Mutating an antibody Fv against a Paraclostridium FMN-binding protein

The target was an FMN-binding protein from Paraclostridium, possibly a single domain of it.

Target sequence: MKNLVGKAKELKIKKIDTSYFSHLDDGIYEGEYTINPVSVKVSLEIKESKIRNIKIISHDKGLGGKAEKITADVIDAQSLDVDVVSGATVSSKCILKSIENALIK

Starting Fv, with its heavy chain (HC) and light chain (LC) each numbered sequentially: VH: QVQLQQSGAEVKKPGESLKISCEASGYSFTDHWIGWVRQMPGKGLEWMGIIDPKNSETRYSPPFQGQVTITADRSITTAYLEWSSLKASDTAMYYCARVTGSPDFFSFDPWGQGTLVTVSS VL: DIQMTQSPDSLAVSLGERATINCESSQTLQRYPNQLPAVAWYQQKPGQPPKLLISWAKTLASGVPDRFSGSGSGTSFTLTISSLQAEDVAVYYCQQSYNGRATFGQGTRLEIK

This is the structural model for those sequences.
């Protein structure tokens, strides 16, 4: 693997959804992930077995407006099995992995 | 504007009954549990219990179980705290507060202005 | 029952200086390592009801100045006021609510030195 995009494409995101969320208490969960130099930390609200809100609470080198699509897509789907944003594979994967890390016990 | 308006101060004698009220406004009453907190003169805060106004499910802190009754009336968006027989040791400020979070992991926001209950022999 | 023990019971801090109030629980307040602890901090000024400052150990409540911050995990939690203002004179309480049962700390009285 030679570059950032290649590393991001190889990153596997677990296909978790509401069947998994039903085993989590209501509350605030945090997760982070880094594909150097891109680093993301997220905050998620779980309520009534659903992701109600996702906030990106720290982000190296500006994520831009494309990041909002990933978090919106996850909330809409209630699943991490969503498409990366075209032209933003590294950011998309880093955000998705941060969300996964917030939820995996 | 979320507000909790409590009934006025009470001066009672030991053995008398009392029911104080907490009227909620500015939000959907059944979306949040309501809690009661005691503060004895010069002392800290003590959680008494919470009620789900949707179905009247209650949880009491052990020292208050059987000592008070928490109820709610959805039709007038009001929660109540009731004693069947007051004691001098019930003299305190009583706050109602709206539960935020979930009933299993909660904090209180906002609080009512408080109802001072004085029970003197 | 989960006990919440605050320290100190009282403190005096000069205007503009940092104030730190600690709260320790008798057991861990986290079921999951990535879940924030259900710890709240309240401010109570004389003659007023308590006011929520912090929820989930570190989340600032709406309208609360950013000089207030919360931190901690496991059994140890801290409220920090980065630059004390005159209006911050109050009693401060921590509160846990693990598994639907709440307890408050005994309170910490904050004064201007």
């Amino acid at each position: 693997m030679k570059n950032l995009v290649g590393k991001a494409k190889e990153l596997k995101i677990k296909k978790i959804d509401t069947s998994y969320f039903s085993h989590l208490d209501d509350g605030i969960y945090e997760g982070e992930y880094t594909i150097n130099p891109v680093s993301v930390k997220v905050s998620l609200e779980i309520k009534e077995s659903k992701i109600r809100n996702i906030k990106i609470i720290s982000h190296d080198k500006g994520l831009g407006g494309k990041a909002e699509k990933i978090t919106a897509d996850v909330i809409d789907a209630q699943s991490l099995d969503v498409d990366v944003v075209s032209g933003a594979t590294v950011s998309s994967k880093c955000i998705l992995k941060s969300i996964e890390n917030a939820l995996i016990k | 504007q979320v507000q909790l308006q409590q009934s006025g101060a009470e001066v009672k004698k030991p053995g008398e009954s009392l029911k104080i009220s907490c009227e909620a406004s500015g939000y959907s009453f059944t979306d949040h549990w309501i809690g009661w907190v005691r503060q004895m003169p010069g002392k800290g805060l003590e959680w008494m219990g919470i009620i789900d106004p949707k179905n009247s499910e209650t949880r009491y802190s052990p020292p208050f179980q059987g000592q008070v009754t928490i109820t709610a009336d959805r039709s007038i968006t009001t929660a109540y705290l009731e004693w069947s027989s007051l004691k001098a040791s019930d003299t305190a400020m009583y706050y109602c507060a709206r539960v935020t979070g979930s009933p299993d992991f909660f904090s209180f926001d906002p609080w009512g202005q408080g109802t001072l209950v004085t029970v003197s022999s | 029952d989960i006990q919440m023990t605050q320290s100190p019971d009282s403190l005096a801090v000069s205007l503009g200086e940092r104030a730190t109030i600690n709260c320790e629980s008798s057991q861990t307040l986290q079921r999951y390592p990535n879940q924030l602890p259900a710890v709240a901090w309240y401010q109570q000024k004389p003659g007023q009801p308590p006011k929520l400052l912090i929820s989930w150990a570190k989340t600032l409540a709406s309208g609360v100045p950013d000089r207030f911050s919360g931190s901690g995990s496991g059994t140890s939690f801290t409220l920090t006021i980065s630059s004390l203002q005159a209006e911050d004179v109050a009693v401060y309480y921590c509160q846990q609510s693990y598994n639907g049962r709440a307890t408050f700390g005994q309170g910490t009285r904050l004064e201007i030195k």

All structures and binding outcomes here are predictions from modelled interfaces, not measurements.

Step 1 introduced HC Gly101Arg, and owing to this mutation the predicted complex weakened sharply. The glycine, in CDR-H3, had only grazed target Lys47, and with arginine the Fv could not be placed reliably. A long, positive side chain may have been both crowded and repelled beside that lysine. The starting design remained the current lead.

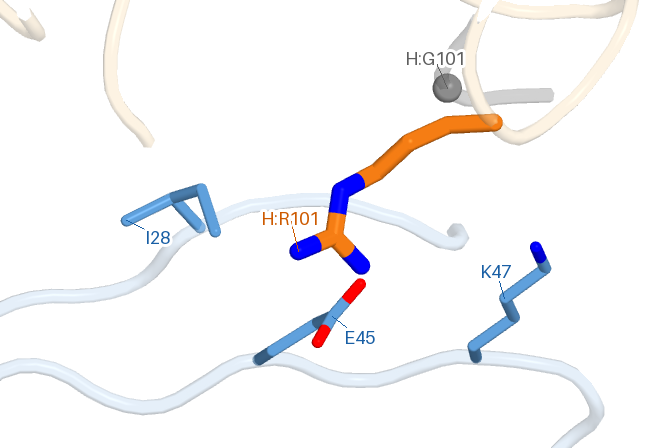
HC Gly101Arg overlaid on the earlier pose near target Ile28, Glu45 and Lys47, with the old side chain gray, the new one orange and target residues blue. Throughout, dashed lines are the polar contacts of just the one model drawn; a bond that most other predictions lack is treated as absent in the text.

Under the LC Leu36His variant of step 2, interaction with the target was predicted to be strongly disfavoured. This CDR-L1 leucine had formed a backbone-to-backbone hydrogen bond with target Ile28 while its side chain rested against Ile28 and Glu30, on a strand. Histidine gave no dependable binding mode, perhaps because a polar ring covered that surface poorly.

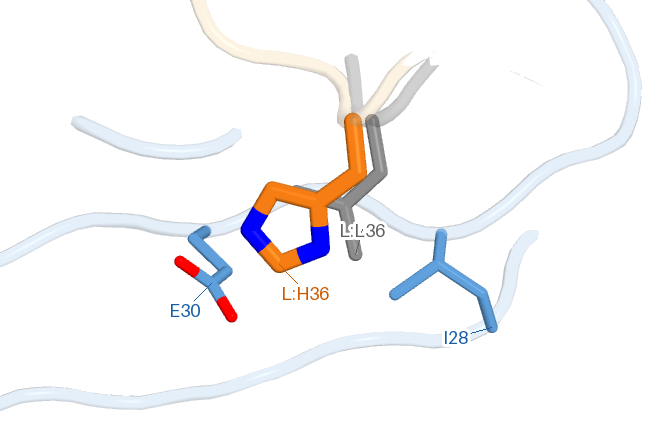
LC Leu36His overlaid on the earlier pose, with target Ile28 and Glu30.

In step 3, HC Phe105Asn was expected to weaken the complex greatly. The phenylalanine, in CDR-H3, had lain against Asp25 in a target loop, whereas the asparagine variant had no well-defined position. Asparagine can hydrogen bond to an aspartate, but it probably lacked the reach and broad face of the ring.

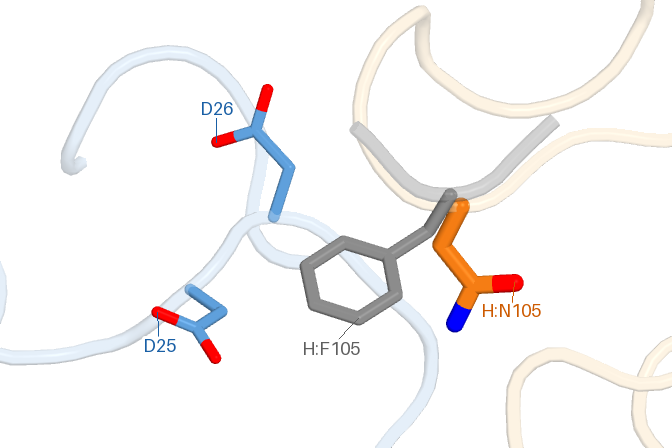
HC Phe105Asn with target Asp25 and Asp26.

Step 4, LC Trp56Tyr, rendered the Fv far less potent at binding than the current lead, by prediction. The CDR-L2 tryptophan had covered target Gly27 and Ile28, and with tyrosine the docking became uncertain. Glycine leaves the backbone exposed for a flat ring to lie on, and tyrosine's single ring may have been too small to span both residues.

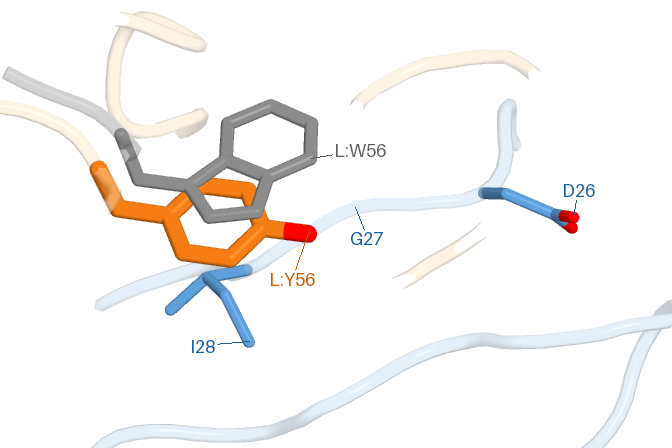
LC Trp56Tyr with target Asp26, Gly27 and Ile28.

Owing to LC Leu36Tyr in step 5, the modelled complex became much weaker. No trustworthy arrangement replaced the leucine's contacts with target Ile28 and Glu30. Tyrosine could in principle make the same backbone hydrogen bond, so its long, rigid side chain was the likelier difficulty.

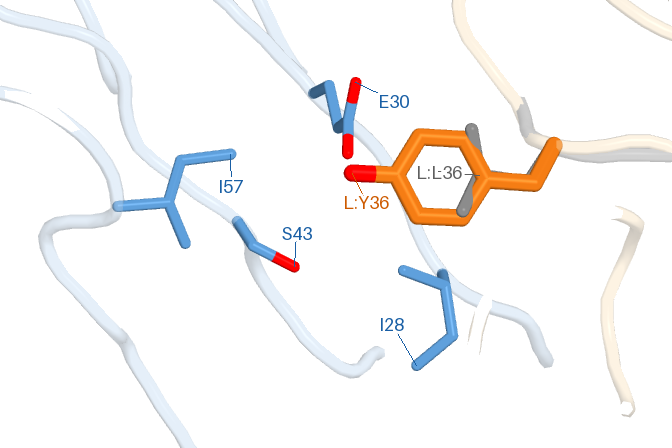
LC Leu36Tyr overlaid on the earlier pose, with target Ile28, Glu30, Ser43 and Ile57.

With LC Leu36Gln in step 6, the predicted interaction was heavily disfavoured, and the Fv's placement was unclear. Glutamine is flexible and close to leucine in size, so bulk alone was an unlikely explanation. Its polar amide was presumably a poor substitute for leucine's methyl groups beside target Ile28.

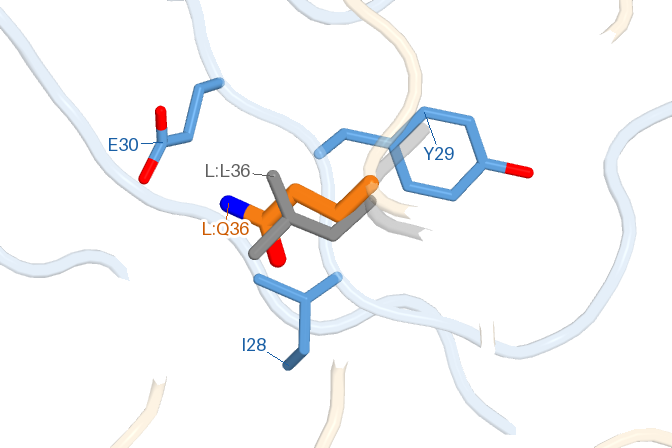
LC Leu36Gln overlaid on the earlier pose, with target Ile28, Tyr29 and Glu30.

LC Tyr32Leu, in step 7, was expected to leave the complex far weaker. This CDR-L1 tyrosine had hydrogen bonded to the backbone of target His23 and leaned on Asp25, Tyr29 and Lys105. The leucine variant yielded no credible complex, possibly because a purely nonpolar side chain had little to offer these largely polar neighbours.

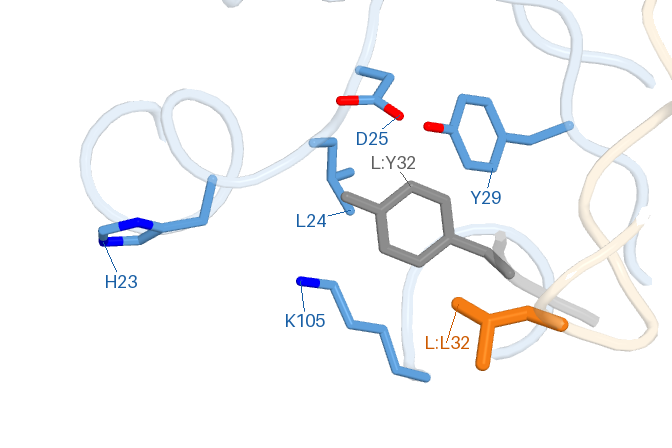
LC Tyr32Leu with target His23, Asp25, Tyr29 and Lys105.

In step 8, LC Leu36Phe made the Fv a much poorer predicted binder than the current lead. Phenylalanine preserved hydrophobicity, yet the fit against target Ile28 and Glu30 could no longer be modelled with assurance. The site appeared to select for leucine's shape as well as its nonpolar character.

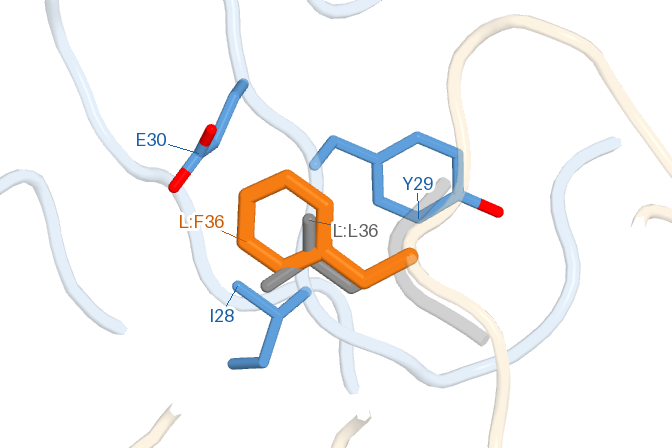
LC Leu36Phe overlaid on the earlier pose, with target Ile28, Tyr29 and Glu30.

Step 9 brought LC Tyr32Asp, owing to which the computed complex weakened severely and its geometry became doubtful. Aspartate could not reproduce the tyrosine's reach to target His23 or its broad contact surface. Although it might have paired with target Lys105, it also put a negative charge near Asp25, a plausible source of repulsion.

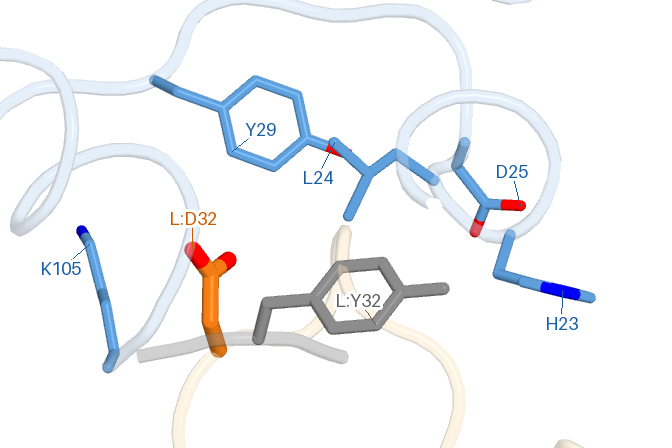
LC Tyr32Asp with target His23, Asp25, Tyr29 and Lys105.

Under the LC Leu36Arg variant of step 10, interaction was predicted to be strongly disfavoured. A salt bridge to target Glu30 was conceivable, but no reliable binding mode emerged. Charge complementarity apparently could not replace compact packing on Ile28, and the starting design was still the current lead.

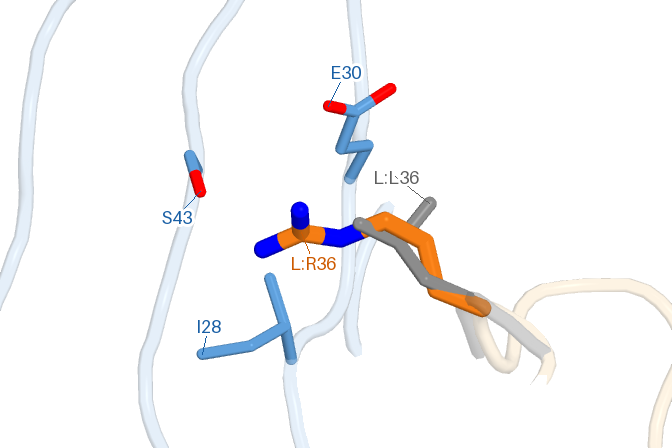
LC Leu36Arg overlaid on the earlier pose, with target Ile28, Glu30 and Ser43.

Step 11 combined HC Phe105Tyr/LC Tyr32Asn/LC Gln35Arg, which together were expected to strengthen the complex. HC Tyr105 kept the ring against target Asp25, added a hydrogen bond to it and also reached Asp26. In CDR-L1, LC Arg35 retained the glutamine's hydrogen bond to the backbone of target Asp26 and its contact with Tyr29, and extended to Asp25. LC Asn32 gave up the tyrosine's contacts with target His23 and Asp25 and only brushed Tyr29 and Lys105, while LC Arg31 lost its salt bridge and packing with Asp25.

A hydroxyl donor and a positive side chain both suit an acidic loop, and they may have outweighed those losses. The result showed that LC Tyr32 was replaceable in this setting, but no single mutation could be credited. All three were carried forward into the new current lead.

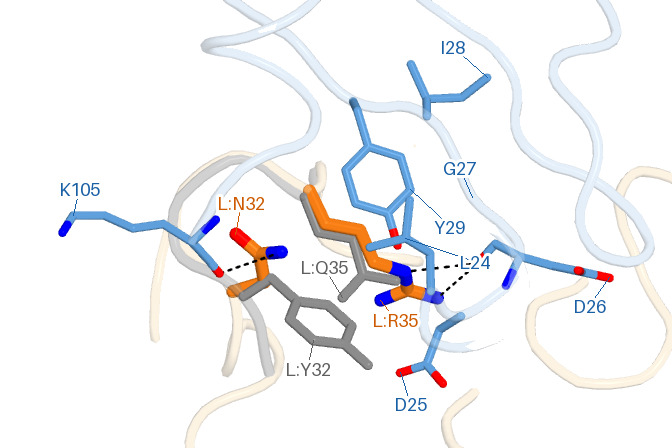
LC Gln35Arg and LC Tyr32Asn with target Asp25, Asp26, Tyr29 and Lys105.

In step 12, HC Pro103Lys rendered the Fv more potent at binding than the current lead, according to the model. Neither residue at this CDR-H3 position touched the target consistently, so contacts did not explain the gain. Removing proline may have relaxed the loop, or the added charge may have complemented the acidic patch from a distance. The mutation was kept.

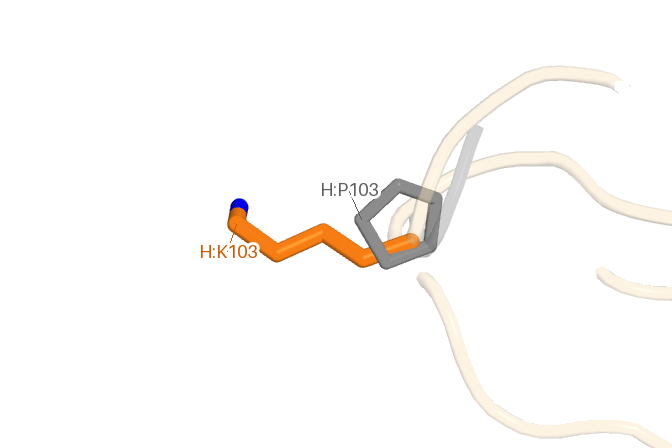
HC Pro103Lys, with no target residue near enough to be drawn.

Owing to HC Tyr105Lys in step 13, the predicted complex weakened. In the current lead's model the tyrosine had rested on target Asp26, whereas lysine scarcely reached Asp25 or Asp26. LC Arg35 gained a salt bridge with target Asp25 and contact with Gly27, but lost its hydrogen bond to the Asp26 backbone. Even beside two aspartates, a ring seemed more useful at HC position 105 than a flexible positive charge, and tyrosine stayed.

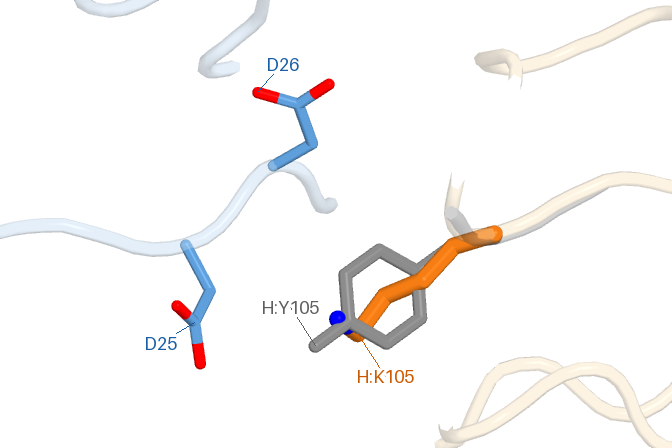
HC Tyr105Lys with target Asp25 and Asp26.

Under the LC Asn32Asp/Arg35Asn/Leu36Ile variant of step 14, predicted interaction was greatly disfavoured. These positions had supplied contacts with target Lys105, with Asp26 and Tyr29, and with Ile28 and Glu30, respectively, and the variant had no settled placement. The mutations made CDR-L1 more negative near the acidic loop, shortened residue 35 and put a beta-branched residue at 36. Any of these could have contributed, and none was kept.

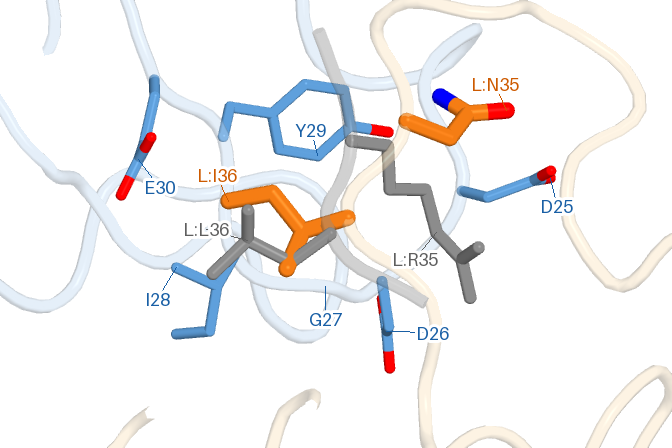
LC Arg35Asn and LC Leu36Ile overlaid on the earlier pose, with target Asp25, Asp26, Ile28, Tyr29 and Glu30.

In step 15, HC Tyr105Asp/LC Asn34Arg/LC Arg35Gly was expected to weaken the complex drastically, and no convincing arrangement was found. LC Asn34, in CDR-L1, had paired its backbone with that of target Glu30, hydrogen bonded to the backbone of Asn101 and touched Ala102, the latter two in a helix. Arginine may have been too large there. Meanwhile, aspartate replaced a ring with a like charge beside target Asp26, and glycine removed the side chain that had lain along Tyr29. The effects could not be separated, and the current lead stood.

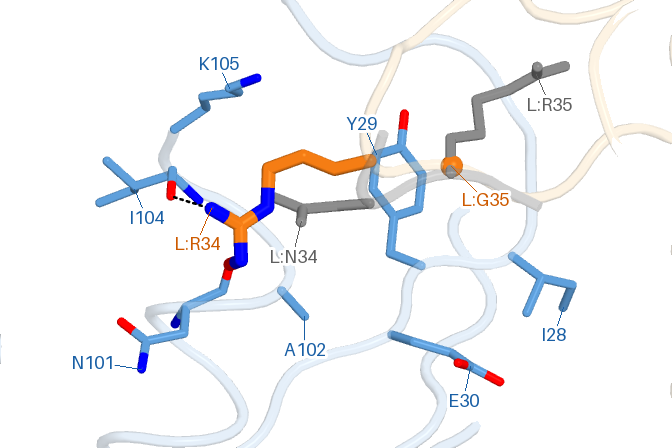
LC Asn34Arg and LC Arg35Gly with target Tyr29, Glu30, Asn101 and Ala102.

Step 16, LC Asn99Asp, made the Fv a more potent predicted binder than the current lead. This CDR-L3 position had no persistent target contact before or after, leaving the gain unexplained by the interface. An indirect effect on the neighbouring loops was possible, and the mutation was retained.

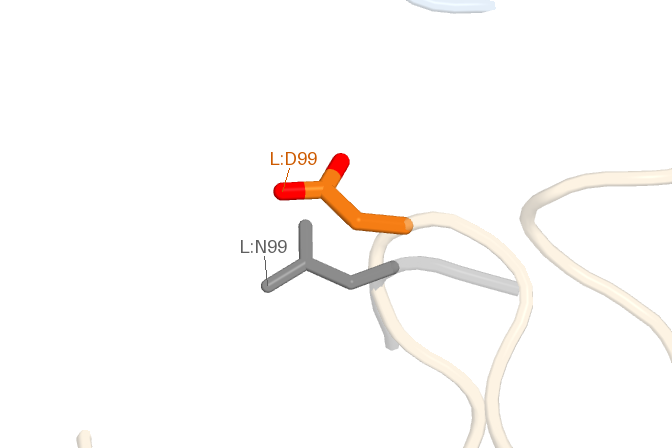
LC Asn99Asp, with no target residue near enough to be drawn.

The best design overall carried HC Pro103Lys/Phe105Tyr and LC Tyr32Asn/Gln35Arg/Asn99Asp. It was predicted to bind far better than the starting Fv, through a confidently modelled interface. In that model LC Arg31 again formed a salt bridge with target Asp25, and the backbone of HC Gly101 hydrogen bonded to target Lys47.

Final Fv: VH: QVQLQQSGAEVKKPGESLKISCEASGYSFTDHWIGWVRQMPGKGLEWMGIIDPKNSETRYSPPFQGQVTITADRSITTAYLEWSSLKASDTAMYYCARVTGSKDYFSFDPWGQGTLVTVSS VL: DIQMTQSPDSLAVSLGERATINCESSQTLQRNPNRLPAVAWYQQKPGQPPKLLISWAKTLASGVPDRFSGSGSGTSFTLTISSLQAEDVAVYYCQQSYDGRATFGQGTRLEIK

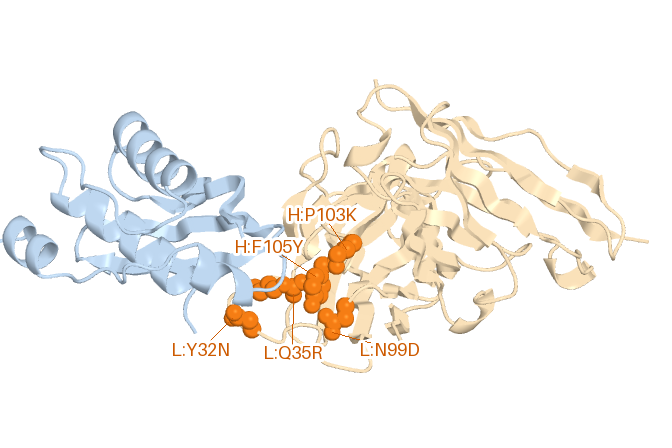
The whole final complex, with the target pale blue, the Fv pale orange and side chains that differ from the start as orange spheres.

The predictions favoured a binder that paired its backbone with the target's Ile28 to Glu30 strand through LC Asn34 and Leu36. Position 36 called for leucine's compact, nonpolar shape, and Gly27 and Ile28 for the broad ring of LC Trp56. At the acidic Asp25 and Asp26 loop, the preferred design offered an aromatic hydrogen-bond donor in HC Tyr105, long positive side chains in LC Arg31 and Arg35, and a small contact from HC Ser102. LC Lys58 paired with target Glu30 and LC Asn32 touched target Lys105, although LC positions 31 and 58 and HC position 102 were never varied. HC Lys103 and LC Asp99 were favoured without steady target contact.

The predictions argued against aromatic, polar or charged replacements for LC Leu36, a smaller ring at LC 56, losing the ring at HC 105, arginine at HC 101, and leucine or aspartate at LC 32. Adding negative charge close to the two target aspartates also appeared unfavourable, while adding positive charge was no substitute for a side chain that fitted.